The target is a bacterial protein containing a DUF4304 domain. Its binding site runs across several strands and their connecting loops, and takes in helices near both ends of the chain.

Target sequence: MQTNSMLELARETRKKIRGVFRERVDTIAGYDFVDEPNHQMFKLNFAAYNYSWVQFNYENDFFEIYVFFNSDEGLLLSKENSRYSEISDWDSYLKEIMTKIESHIPEKYLKAKGWR

The starting design is an 80-residue minibinder: EDELVILSPKANRELFDFHQEFRARFDEIFLTPPDPEELEALAASERAEYRERFAGEDGILEILDSMVGNIEELAARLRQ

Structure prediction before any mutation:
């Protein structure tokens, strides 16, 4: 039986992402939940700007945010060894992430969708 | 409040693979002179395929419907 603590943290993280990205993301999915005494993990994915695949990975207070341009490897947007508990202002943090994601999207696409 | 969709490991892997393949095909159409008819055809063929493949998997279907719906909206904007 899956406990509620990682699911609860994932839902809180989804709310933080939604609060910043707003209409730039639709459905946010959760996966790879682990909620054990020595291993606490969840992952979120979503399509930002209806274009960029983004993963938010949490494991034992560390988190990573990746964006994928194709089927190869993701680009790490968060700083290495980032700690979830040490971020005091998630709105500002995620706004910078959103700006980085946007900078990798073709201008032509952003204009056609009405985001520019 | 509970808008988080939970995916099984299988569904998550298949969604990622679908997204990467779909975006590669979308880019081929869009980053050359865009053709709304080709975008509409892509959306229609992908919707037919994934609705059959993922029948009964409401979470992944919700996500895929949103992805394809956004392409249809883009095609409509390009026709204007």
């Amino acid at each position: 039986m899956q406990t509620n603590s990682m699911l609860e943290l994932a839902r809180e993280t989804r709310k933080k992402i939604r609060g910043v990205f707003r209409e730039r993301v639709d459905t946010i999915a959760g996966y790879d939940f682990v909620d054990e005494p020595n291993h606490q993990m969840f992952k979120l994915n979503f399509a930002a700007y209806n274009y960029s695949w983004v993963q938010f990975n949490y494991e034992n207070d560390f988190f990573e945010i990746y964006v994928f341009f194709n089927s190869d490897e993701g680009l790490l947007l968060s700083k290495e060894n980032s700690r979830y508990s040490e971020i005091s202002d998630w709105d500002s943090y995620l706004k910078e992430i959103m700006t980085k994601i946007e900078s990798h999207i073709p201008e032509k696409y952003l204009k056609a969708k009405g985001w520019r | 409040e509970d808008e988080l969709v939970i995916l099984s490991p299988k569904a998550n892997r298949e969604l990622f693979d679908f997204h990467q393949e779909f975006r590669a095909r979308f880019d081929e159409i869009f980053l050359t002179p865009p053709d709304p008819e080709e975008l509409e055809a892509l959306a229609a063929s992908e919707r037919a395929e994934y609705r059959e493949r993922f029948a009964g998997e409401d979470g992944i279907l919700e996500i895929l419907d949103s992805m394809v719906g956004n392409i249809e909206e883009l095609a409509a904007r390009l026709r204007q």

All structures here are predictions, and every effect comes from comparing modelled interfaces rather than from measurement. Each step alters the template, meaning the best design so far. Substitutions are always in the binder, and the target's residues are marked as such.

## Step 1: F16N

What happens when asparagine replaces F16, which rests in the first helix against target W53 and F68? The substitution is predicted to be deleterious. N16 only grazes target N45 and W53, and binder N12 and L15 lose contacts too. A small polar group probably cannot cover this aromatic patch.

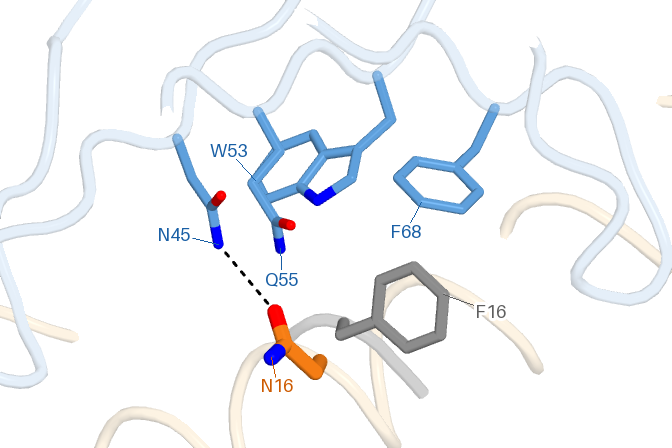
F16N near target N45, W53, Q55 and F68, with the old side chain gray, the new one orange and target residues blue. Only one of the repeated predictions is pictured each time, with dashes for its possible hydrogen bonds; only those that persist from model to model count as bonds in the text.

## Step 2: L4A

Can alanine stand in for L4, a loop residue nestled among target A10, R11, R14, I28, A29, G30 and L44? The modelled interface deteriorates sharply, and the binder can no longer be placed reliably. This suggests that the pocket needs a large hydrophobic occupant.

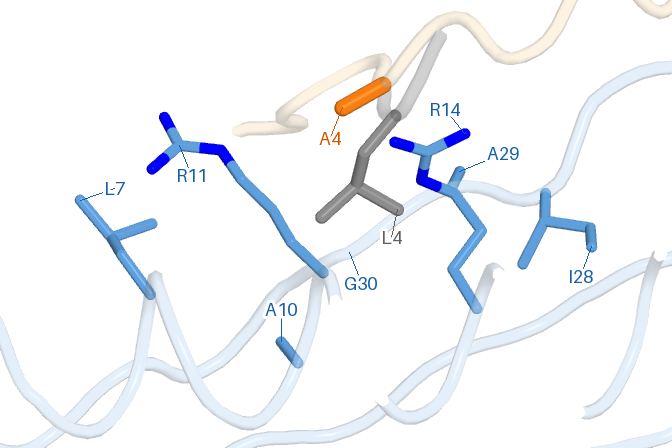
L4A amid target L7, A10, R11, R14, I28, A29 and G30.

## Step 3: Q20F

Q20, in the first helix, brushes target W53 and F68 through S71, so what does phenylalanine do here? It is predicted to be neutral and is not kept. The ring meets those residues more fully, but binder F26 and F30 lose contacts with target Y109 and K108, perhaps cancelling the gain.

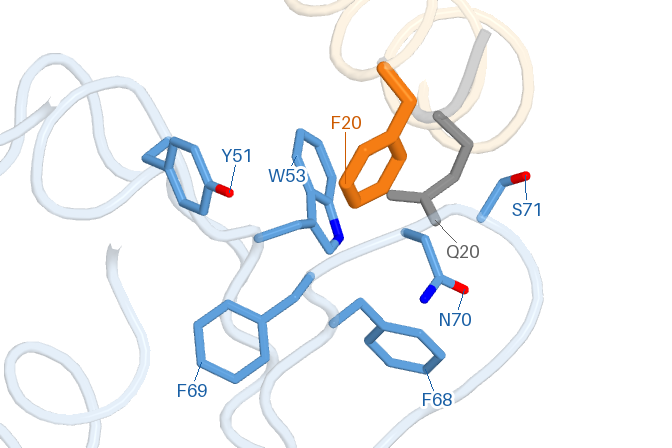
Q20F beside target Y51, W53, F68, F69, N70 and S71.

## Step 4: E73Y

How does tyrosine fare in place of E73, which skims target K113 from the third helix? Predicted affinity is lower. Y73 makes no firmer contact, and binder L74 slips off that lysine. Losing a negative charge near it may contribute.

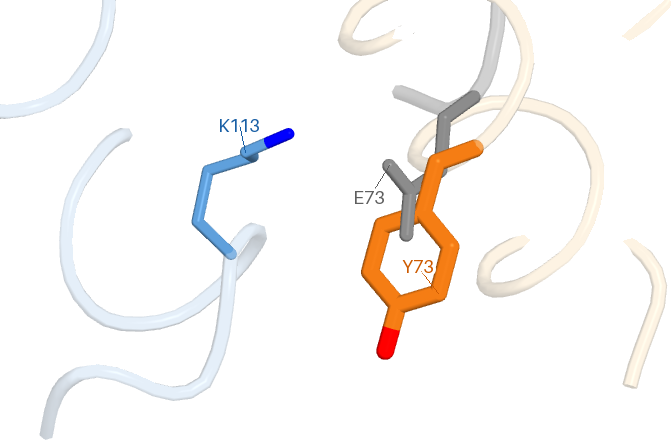
E73Y near target K113.

## Step 5: V5I

V5 touches target T27 and forms backbone hydrogen bonds with target I28 and G30; does isoleucine change anything? The modelled interaction is about as strong, so valine stays. I5 keeps those bonds and also reaches target A29. Both side chains are branched and hydrophobic, which likely suits this extended loop.

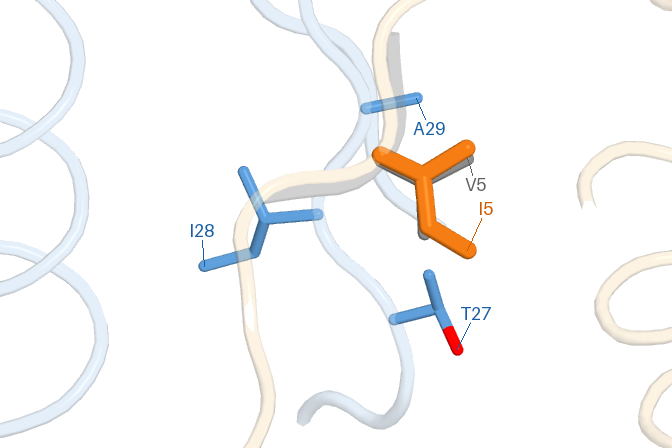
V5I alongside target T27, I28 and A29.

## Step 6: S66H

What if histidine replaces S66, which hydrogen-bonds to target D26 from the third helix? This is computed to be unfavorable. H66 still touches the aspartate but bonds to target T27 instead, apparently a poorer arrangement than the small hydroxyl offers.

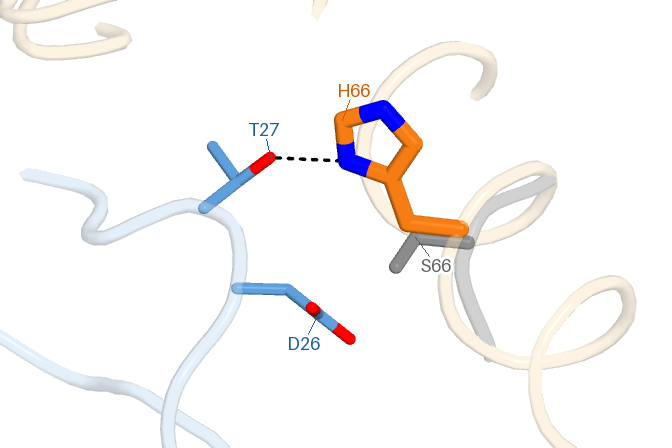
S66H next to target D26 and T27.

## Step 7: D2Y

Near the binder's N-terminus, D2 forms a salt bridge with target R11, so how is tyrosine received? The modelled interaction gets weaker. Y2 lies against target R18 and D26, with a backbone bond to target R14. The lost charge pair may matter, as may hydrogen bonds lost from binder F30, T32 and N70.

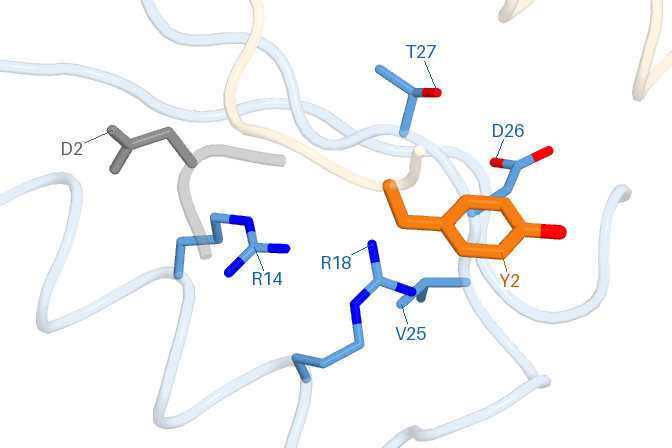
D2Y with target R14, R18, V25, D26 and T27, the old binder overlaid on the new pose.

## Step 8: N12W

N12, in the first helix, touches target Y31 and hydrogen-bonds to target N45; what does tryptophan make of this spot? It is predicted to be deleterious. W12 bonds to both residues, yet binder F30 and T32 lose their backbone bonds to target K108. Accommodating the large ring may shift the binder.

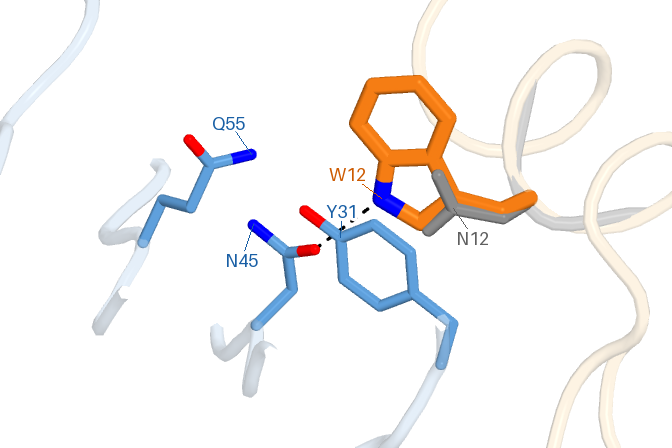
N12W near target Y31, N45 and Q55.

## Step 9: V5T and R77F

What follows from changing both V5, which lies along target T27 to G30, and third-helix R77, which bonds to the backbone of target K113? Predicted affinity is far lower, and no trustworthy binding mode emerges. Threonine makes a hydrophobic position polar, while phenylalanine removes a hydrogen-bond donor. Either or both could be responsible.

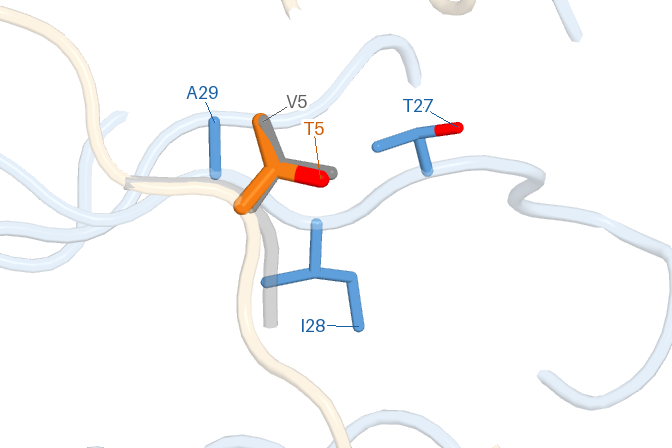
V5T beside target T27, I28 and A29.

## Step 10: L31Q

Does it matter if glutamine replaces L31, a loop residue in marginal contact with target K108? The modelled interface improves, and L31Q joins the template. Q31 is just as peripheral, so the contacts do not explain the gain.

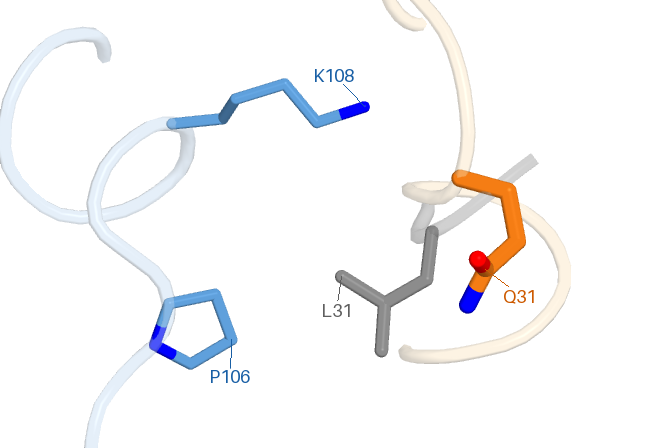
L31Q near target P106 and K108.

## Step 11: H19F

H19 leans on target W53 from the first helix, so what does phenylalanine do there? The substitution is predicted to be beneficial and is carried forward. F19 keeps that contact and adds target A47 and Y51, while binder F16 and Q20 gain contacts nearby. A nonpolar ring probably matches this hydrophobic surface better than histidine does.

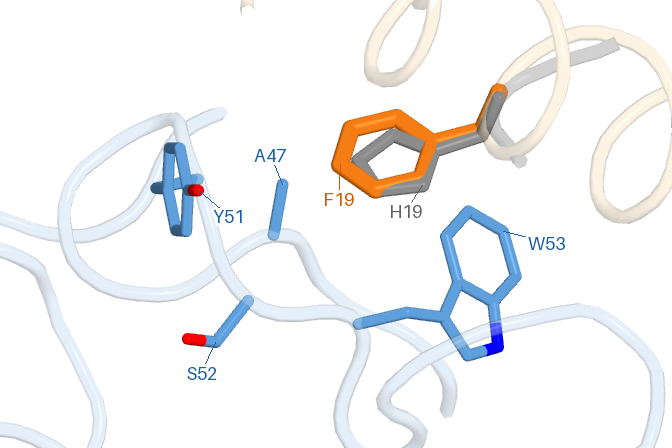
H19F against target A47, Y51, S52 and W53.

## Step 12: N12Q

How does glutamine compare with N12 against target Y31 and N45? It is computed to be neutral, and asparagine stays. Q12 reproduces both the contact and the hydrogen bond, so the longer amide seems to fit this template.

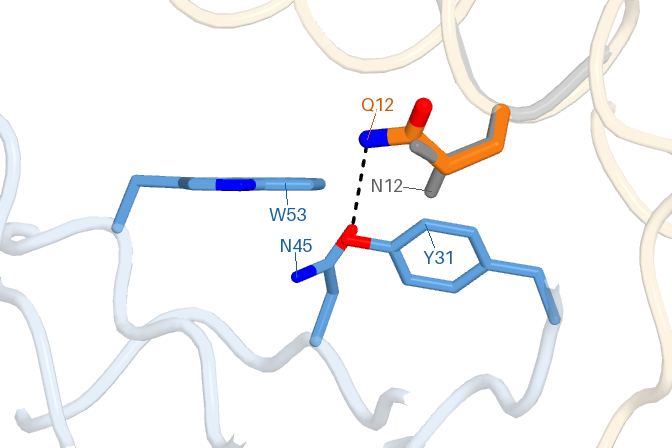
N12Q with target Y31, N45 and W53.

## Step 13: L4F and P9R

L4 occupies the pocket around target A10, R14 and L44, while P9, in the first helix, grazes target D32; what happens when both change? The modelled interaction gets stronger, and both enter the template. F4 gives up target I28 and A29 but reaches target L7 and F33, and R9 forms a salt bridge with target D32. Binder V5 loses its backbone bond to target I28. Better pocket filling and charge pairing are both plausible reasons, and their shares cannot be separated.

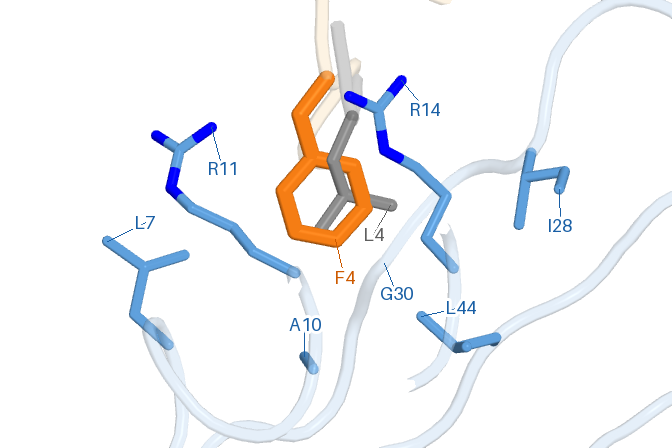
L4F amid target L7, A10, R11, R14, I28, G30 and L44.

## Step 14: N12Q on the updated template

With N12 still touching target Y31 and bonded to target N45, how does glutamine behave now? This time it is computed to be unfavorable. Q12 touches both residues but loses the hydrogen bond. The newly added F4 and R9 may have altered the geometry enough for amide length to matter.

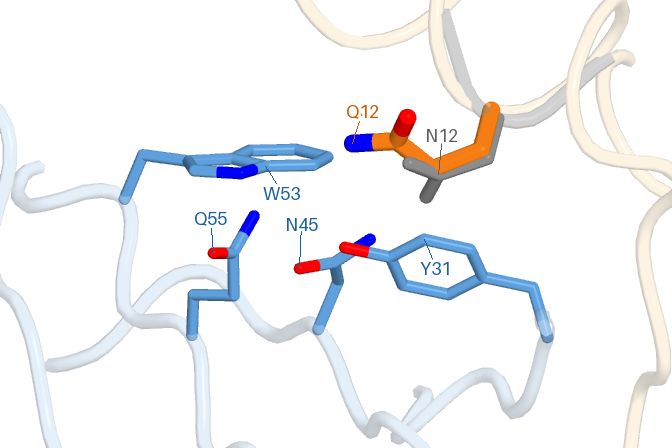
N12Q with target Y31, N45, W53 and Q55.

## Step 15: L15F

L15 sits against target W53 in the first helix, so how does an aromatic ring fare there? Predicted affinity is much lower. F15 still meets the tryptophan, and the contacts do not account for so large a drop. Crowding is one possibility.

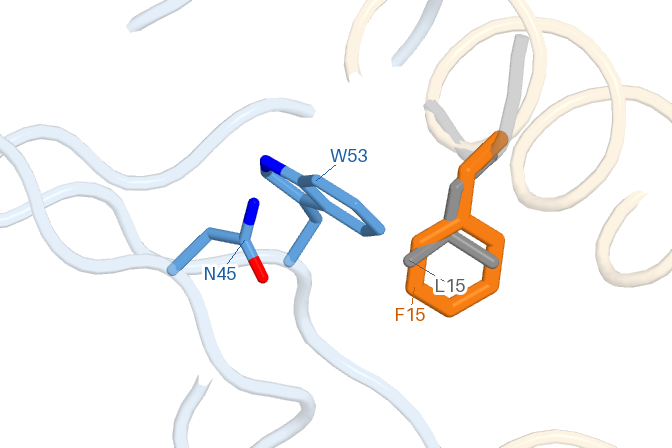
L15F beside target N45 and W53.

## Step 16: L7I

What if isoleucine replaces binder L7, a loop residue that touches target A29 and shares a backbone hydrogen bond with target G30? The modelled interface deteriorates. I7 keeps both interactions, but binder V5 loses touch with target A29. Branching closer to the backbone may disturb the local fit.

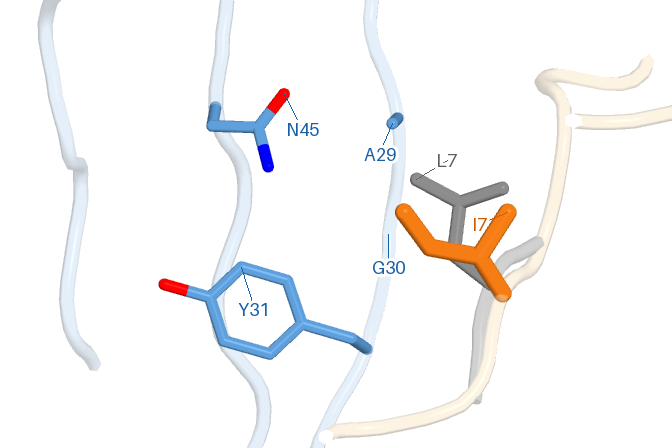
L7I along target A29, G30, Y31 and N45.

## Step 17: F16M and F30L

F16 covers target W53, F68 and S71, and loop residue F30 lies against target K108, Y109 and A112; what happens when both become aliphatic? The pair is predicted to be deleterious. M16 keeps the same partners, whereas L30 retains only target Y109 and its backbone bond to target K108. Reduced coverage at position 30 is a possible cause, but neither substitution is tested alone.

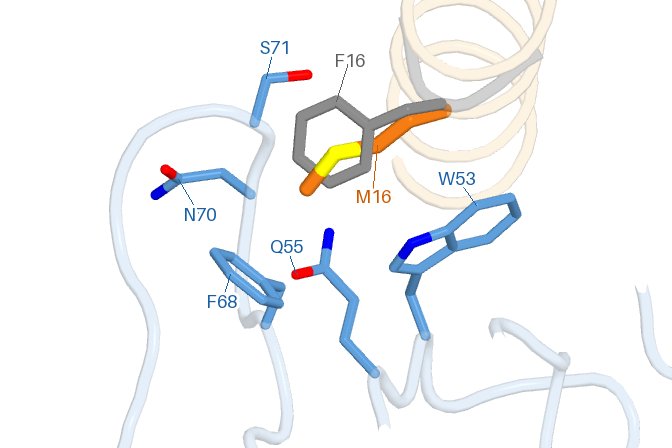
F16M near target W53, Q55, F68, N70 and S71.

## Step 18: P34D

Loop residue P34 has no lasting target contact in this template, so what does aspartate do there? The modelled interaction gets weaker, even though D34 forms a salt bridge with target K108. An exposed charge pair may be worth less than proline's stiffening of the loop.

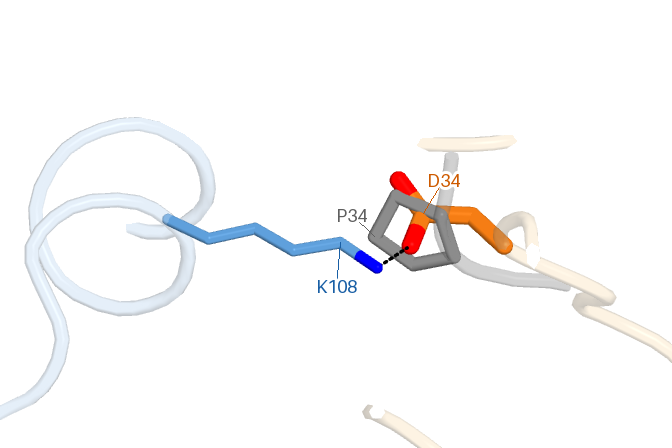
P34D near target K108.

## Step 19: L78A

How does trimming L78, a third-helix residue with no consistent target contact, affect the design? It is predicted to be neutral and is not kept. A78 also stays clear of the target, which probably explains the indifference, although binder N70 changes hydrogen-bond partners.

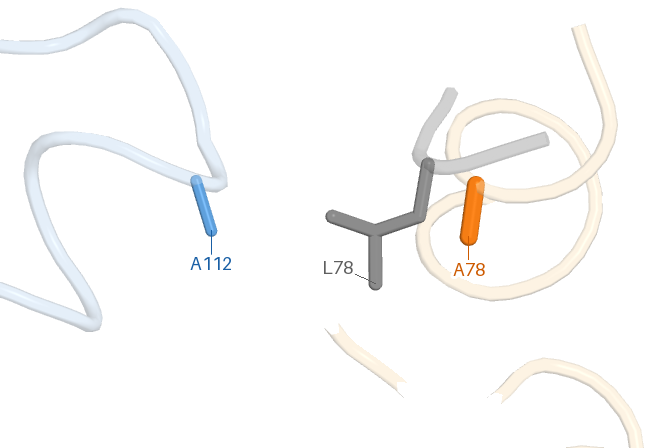
L78A near target A112.

## What this target wants

The best design carries L4F, P9R, H19F and L31Q. Its modelled interface is confident and greatly improved over the start.

Final sequence: EDEFVILSRKANRELFDFFQEFRARFDEIFQTPPDPEELEALAASERAEYRERFAGEDGILEILDSMVGNIEELAARLRQ

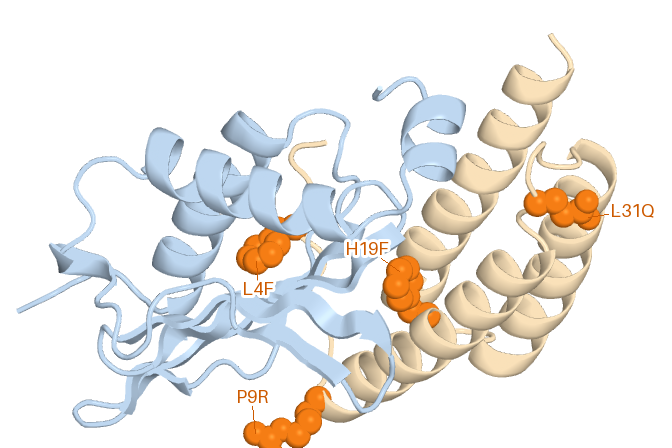
The final complex, with the target pale blue, the binder pale orange and side chains that differ from the start as orange spheres.

The predictions favor a large hydrophobic residue at binder position 4, in the pocket lined by target A10, R11, R14 and L44. Beside it, valine or isoleucine at 5 and leucine at 7 pair through their backbones with target G30. Around target W53, they favor leucine at binder position 15 and phenylalanine at 16 and 19. Binder F30 covers target K108, Y109 and A112.

Among polar positions, the favored design keeps binder D2 and E73, N12 bonded to target N45, and S66 bonded to target D26. It also has glutamine at 31, for unclear reasons, and R9 paired with target D32, a substitution tested only alongside F4.

The predictions argue against shrinking position 4, putting a small polar residue at 16, or introducing bulky rings at 12 and 15. Extra contacts alone are a poor guide, since a new ring at 20 and a new salt bridge at 34 bring no predicted gain.